Sequence Variation in a Minibinder Against 60S Ribosomal Protein L33-A

A lone tryptophan, flanked by arginines, marks the site examined on 60S ribosomal protein L33-A, a component of the eukaryotic large ribosomal subunit.

The target sequence was: MGSTRLYSKGRVLGHKRAKRNTRPNTSLIQIEGVTTKEDAQFYLGKRVAYVYKAKREVQGSKVRVIWGRVTRPHGNSGVVKSKFRSNLPPRAFGESVRVMLYPSTV

The starting 78-residue minibinder was: SFDHLFIAARDLRRMREKAFEGSPDELERFMDEMLDQFNEAQGEQFMEIMRALGEKPIDEARRLMDRIVERAERQERQ

This is the structural model for those sequences.
Amino acid sequence: MGSTRLYSKGRVLGHKRAKRNTRPNTSLIQIEGVTTKEDAQFYLGKRVAYVYKAKREVQGSKVRVIWGRVTRPHGNSGVVKSKFRSNLPPRAFGESVRVMLYPSTV
Amino acid sequence: SFDHLFIAARDLRRMREKAFEGSPDELERFMDEMLDQFNEAQGEQFMEIMRALGEKPIDEARRLMDRIVERAERQERQ
């Protein structure tokens, strides 16, 4: 764990859904530098921002954010589950997200 | 570099306040508000400022933000 920063970089690995209950807004995030379940505990409750540009046909080049929160660890390798306010677009898979560390609520 | 600011100094002062002293909910709402209001250049610069702040330890990020605010204030006086 290095010096405190405004946010940590993460990467979208995919989303989770249960066969009986749809959870299209839950995504798996690999946070840079987080490789164990114990390290992932620090990030629980942190906000996650996916930043993208809106589609051009109507608005052109607006920058937009989809917000989510880290909910719980996924497995033992440091991956976390995050719930987003709306579905991430398909292009978000494999792309960067920002896990906000500051201001802190925990 | 942030030699020319497209974002008004008052909005950059609010950004500083929300990023370093506000609550996480206040920062989230502020970012949504600003990105809905900003034109393309302002929005791109806003997110570039956020990126630059995120690359630095929090103390260095605050110093960078202070310099950005000061530069915007100088621009508006000229």

All structures and outcomes were computed predictions rather than measurements. In the starting complex, binder helix 2 covered that tryptophan, W67, and paired acidic side chains with target R47 and R85. Helix 3 lay against target V51, K53 and L6, while helix 4 met the target's N-terminal loop. Each mutant was made from, and compared with, the best design up to that point, termed the current lead. All replacements were in the binder.

(1) The binder carrying R51D was predicted to outperform the starting design in binding the target. Arginine at this helix 3 position had placed a positive charge near target R98. Aspartate instead formed a salt bridge with R98 and a hydrogen bond to target Y7, probably turning repulsion into attraction. The replacement was carried forward.

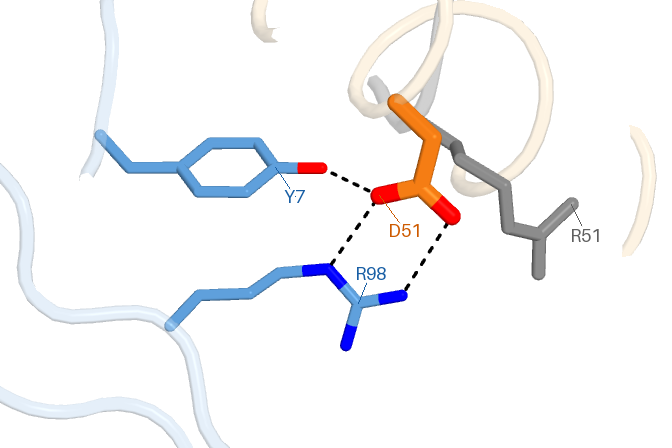
R51D beside target Y7 and R98, with the old side chain gray, the new one orange and target residues blue. Throughout, dashed lines are the polar contacts of just the one model drawn; the text goes by what most predictions agree on, which may be fewer bonds.

(2) Against the current lead, P24E was predicted to yield a poorer binder. The helix 2 proline had rested against target R47, P103 and T105, whereas glutamate touched only R47 and formed no salt bridge. Lost contact with the target's C-terminal tail may explain the decline, and proline was retained.

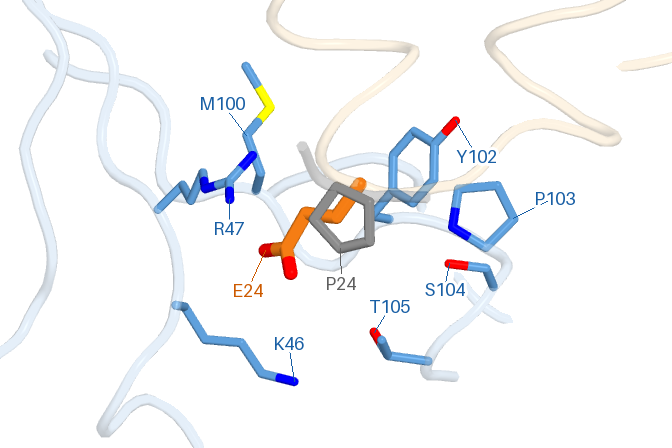
P24E with target R47, P103, T105 and their neighbours.

(3) The P24V replacement compromised predicted affinity and was set aside. Valine preserved the contacts with target R47 and T105 but lost P103, suggesting that a small hydrophobic side chain did not fully reproduce the fit of the proline ring.

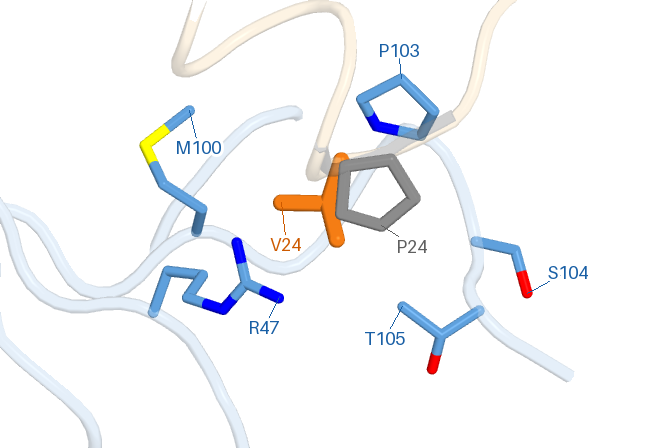
P24V with target R47, M100 and P103 to T105.

(4) With M50F, the binder was expected to bind the target better. Methionine on helix 3 had only grazed target L6, Y7 and M100, while phenylalanine settled against these and R98. The broader hydrophobic side chain apparently filled the patch more completely, and this mutant became the current lead.

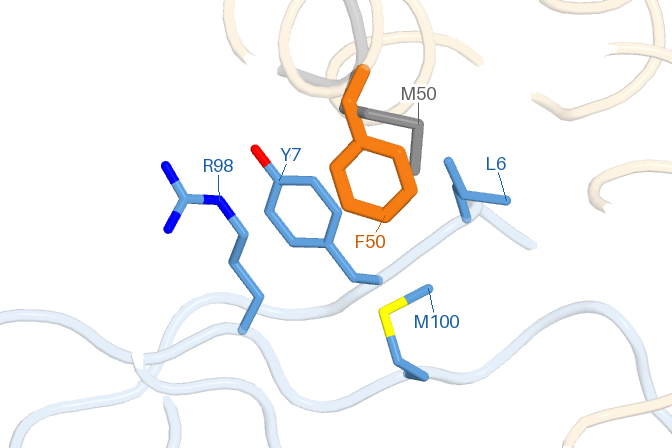
M50F among target L6, Y7, R98 and M100.

(5) E28K greatly weakened predicted binding and was rejected. In the current lead, this helix 2 glutamate lay against target W67 and formed salt bridges with R47 and R69. The mutant could not be placed reliably on the target, but lysine would plausibly be repelled by those arginines.

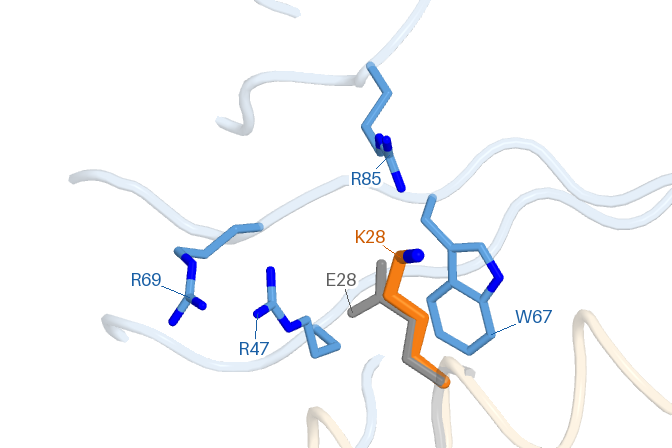
E28K with target R47, W67, R69 and R85.

(6) The binder carrying E40Y fell far short of the current lead in predicted binding and was discarded. The helix 3 glutamate had touched target S61 and hydrogen-bonded to it. A bulky ring may have been difficult to accommodate there, although without a dependable model of the complex the cause remained uncertain.

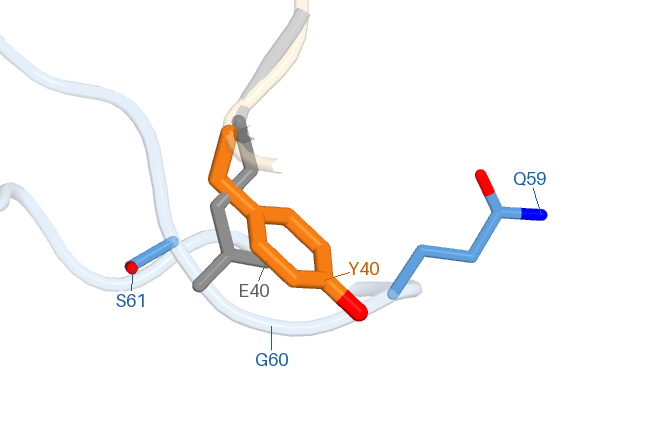
E40Y laid onto the earlier design's pose, beside target Q59, G60 and S61.

(7) Relative to the current lead, F50D was predicted to give a far poorer binder, so phenylalanine stayed. Its ring had covered target L6, Y7, R98 and M100, and no trustworthy arrangement emerged with aspartate. Burying a short, charged group in this largely nonpolar patch was probably costly, even with R98 nearby.

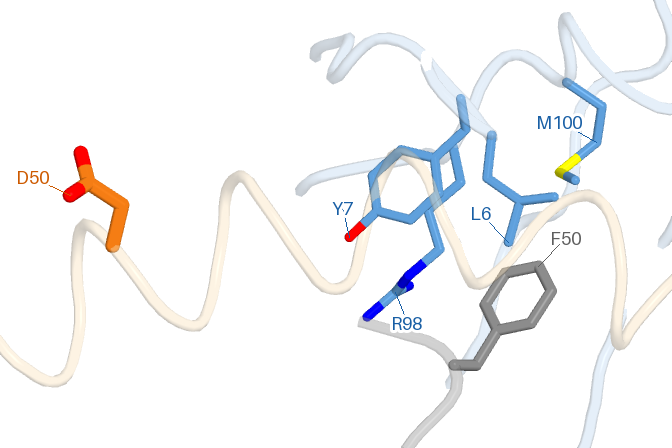
F50D superimposed on the earlier design's pose, with target L6, Y7, R98 and M100.

(8) The P24Q replacement boosted predicted affinity and was adopted. Where proline had simply leaned on target R47 and T105, glutamine hydrogen-bonded to the backbone of R47, M100 and P103, touched V106, and made a main-chain hydrogen bond with T105. Its amide appeared to tie the target's strand and tail together. Binder S23 and D25 also engaged the tail, although binder E28 lost its salt bridge to target R69.

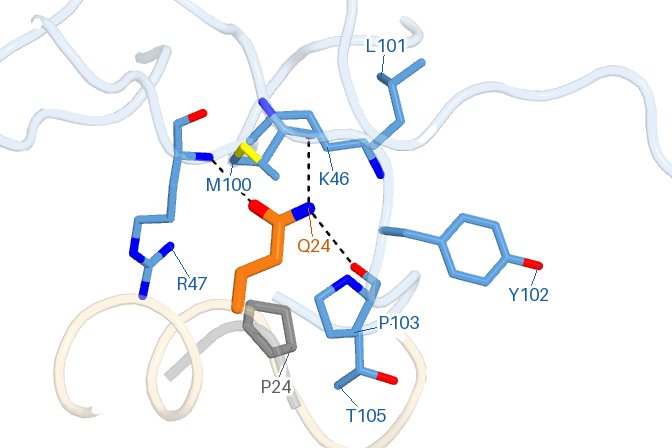
P24Q with target K46, R47, M100 to P103 and T105.

(9) When A19V and F50L were made together, the binder was expected to bind better, and both were kept. On helix 1, valine made firm contact with target L6, which alanine had scarcely reached. Leucine at 50 retained L6 but gave up target Y7, R98 and M100, while binder L27 gained M100. The hydrophobic packing may have been favorably redistributed, but neither replacement could be credited alone.

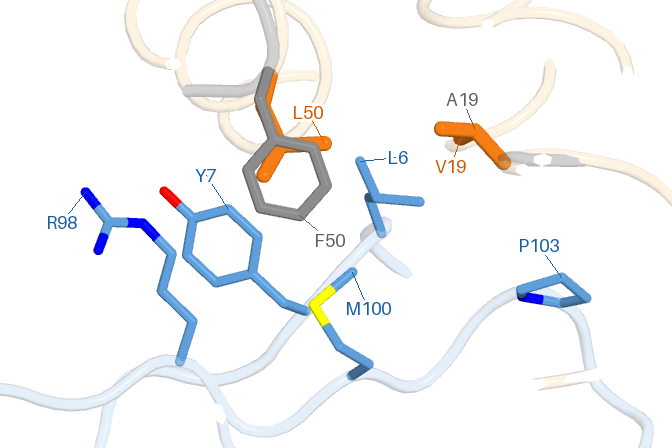
A19V and F50L with target L6, Y7, R98, M100 and P103.

(10) K18Y had no appreciable effect on predicted binding and was not retained. Lysine and tyrosine alike only brushed target P103, consistent with a helix 1 position at the margin of the interface.

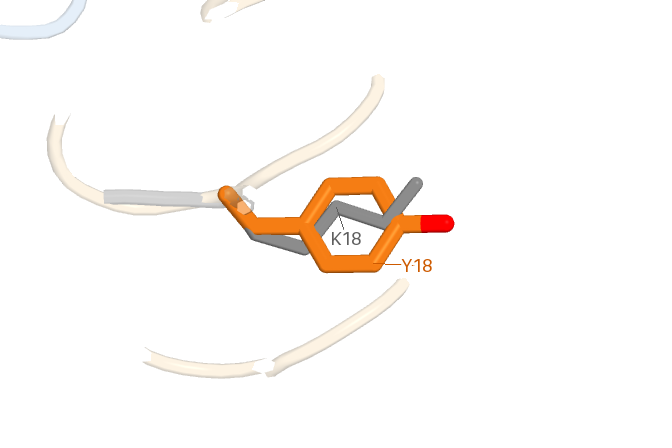
K18Y, with no target residue close enough to be drawn.

(11) The binder carrying D51L was predicted to underperform the current lead by a wide margin and was dropped. Its placement on the target was unresolved. Leucine could supply neither aspartate's hydrogen bond to target Y7 nor its salt bridge with R98, suggesting that these bonds mattered beyond the mere removal of the original arginine.

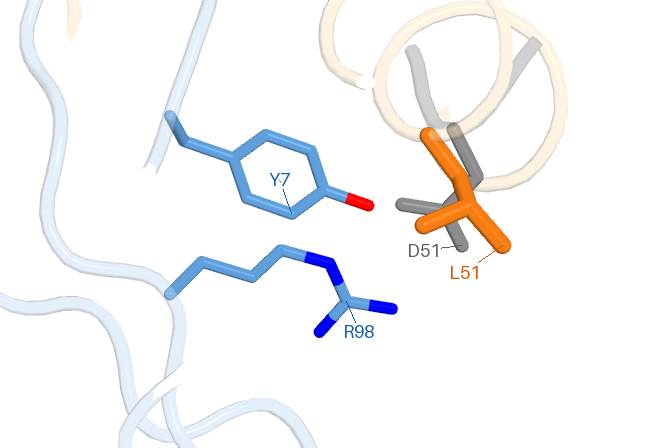
D51L laid onto the earlier design's pose, beside target Y7 and R98.

(12) Against the current lead, D59E was predicted to leave binding essentially unchanged. Neither acid made a persistent target contact from this helix 4 position, so the added length presumably had little to act on. Aspartate remained.

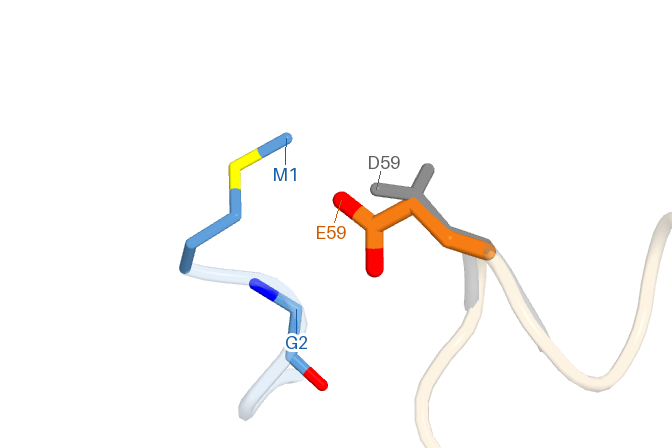
D59E with target M1 and G2.

(13) The Q24N replacement lowered computed affinity and was not adopted. Asparagine kept contact with target R47 but lost glutamine's hydrogen bonds to the backbone of R47, M100 and P103. Being one methylene shorter, it probably could not deliver the same amide far enough.

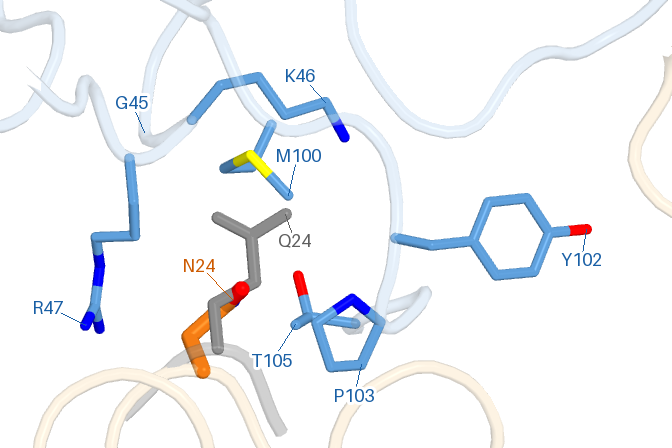
Q24N with target residues including R47, M100, P103 and T105.

(14) With Q24M, the binder was expected to bind worse, and the current lead stood. Methionine reached target R47, W67 and M100 but made none of glutamine's hydrogen bonds. Comparable length thus seemed insufficient without the polar amide.

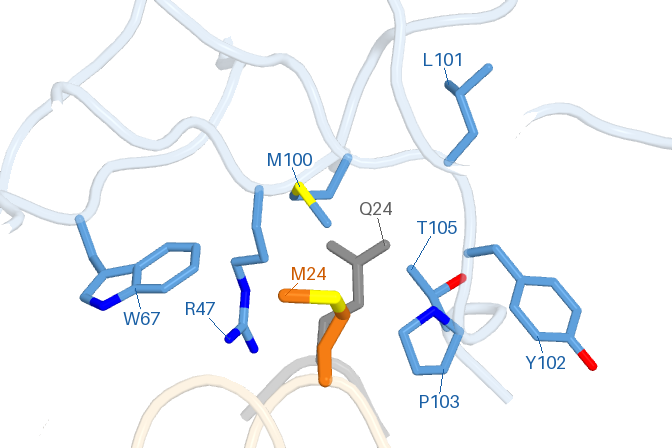
Q24M with target R47, W67, M100 to P103 and T105.

(15) Q24D sharply weakened modelled binding and was rejected. Of glutamine's interactions, only contact with target R47 survived, and binder S23 and L27 lost their hold on target T105 and M100. Aspartate is short and its charged side chain cannot donate hydrogen bonds, which probably suited nearby backbone carbonyls poorly.

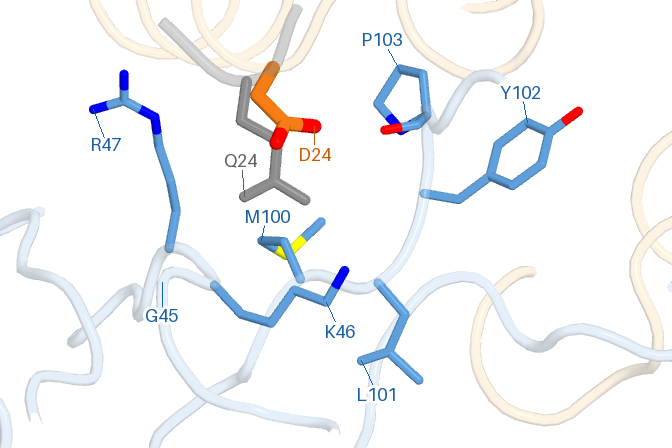
Q24D with target G45 to R47 and M100 to P103.

(16) The binder carrying E40D and I58L underperformed the current lead in predicted binding, and neither was kept. Aspartate at 40 exchanged glutamate's hydrogen bond to target S61 for one to the K62 backbone. On helix 4, leucine preserved isoleucine's main-chain bond with target T4 and its contact with Y102, but lost L6. Either change could have been responsible, and new backbone bonds from binder L35 and F38 to target S61 apparently did not compensate.

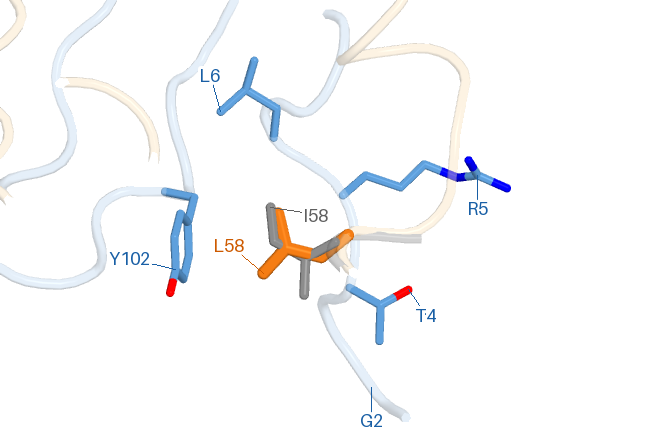
I58L with target G2, T4, R5, L6 and Y102.

(17) Compared with the current lead, S23L was predicted to produce a much poorer binder and was discarded. This loop residue shifted its contact from target T105 to V106, while binder Q24 lost both its main-chain bond with T105 and its contact with V106. The larger side chain may have displaced the target's tail.

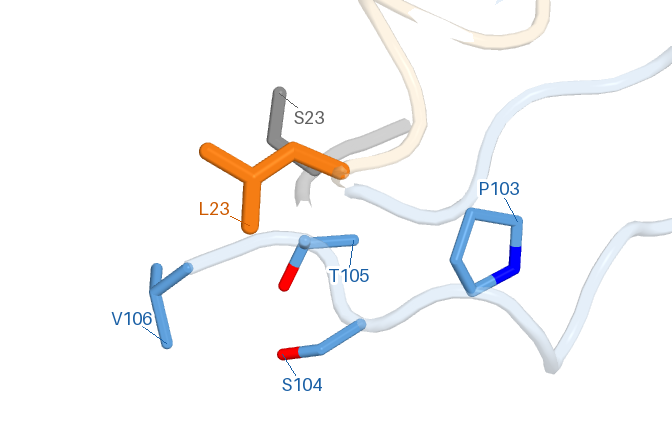
S23L beside target P103 to V106.

(18) The Q24V replacement severely compromised predicted affinity, and glutamine was retained. Valine touched only target R47, losing the hydrogen bonds, and binder D32 lost its salt bridge with target R85. A short, branched, nonpolar side chain appeared to lack both the reach and the chemistry that this position favored.

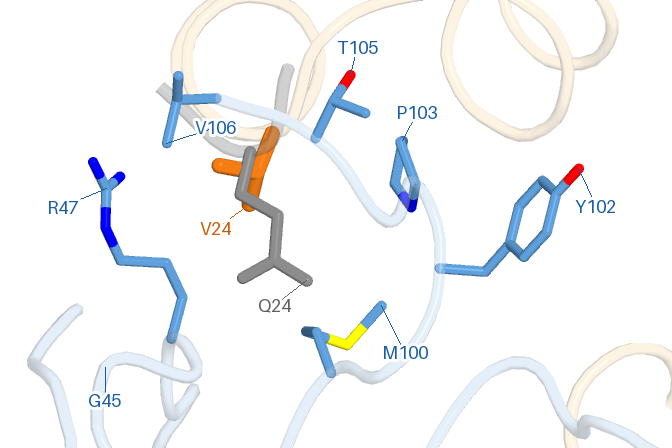
Q24V with target residues including R47, M100, P103 and V106.

The best design overall was mutant 9, which differed from the start by A19V, P24Q, M50L and R51D. It was predicted to bind far better than the starting design, and its interface was modelled with confidence.

Its sequence was: SFDHLFIAARDLRRMREKVFEGSQDELERFMDEMLDQFNEAQGEQFMEILDALGEKPIDEARRLMDRIVERAERQERQ

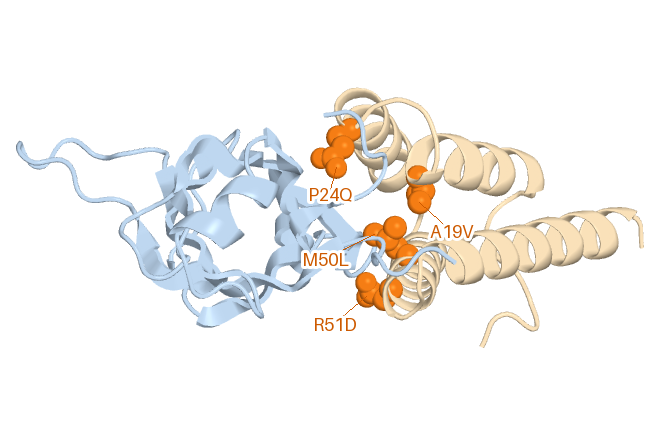
The whole final complex, with the target pale blue, the binder pale orange and side chains that differ from the start as orange spheres.

Taken together, the predictions favored a binder that met this basic target with well-placed acids, most clearly glutamate at 28 among the arginines around target W67 and aspartate at 51 opposite Y7 and R98. Binder D25, D32 and E44 added salt bridges, although they were never varied. At position 24, glutamine fared best, apparently because it combined length with an amide able to bond to the target backbone.

The predictions also favored hydrophobic cover for target L6, provided by binder V19, L53, I58 and a bulky nonpolar residue at 50, while binder L27, M31, L35 and M47 lay along the target's strands. Serine at 23 and glutamate at 40 were best left in place. The choices to avoid were positive charge at 28 or 51, leucine at 51, aspartate at 50, bulky replacements at 23 or 40, and shorter, acidic or nonpolar substitutes for glutamine at 24.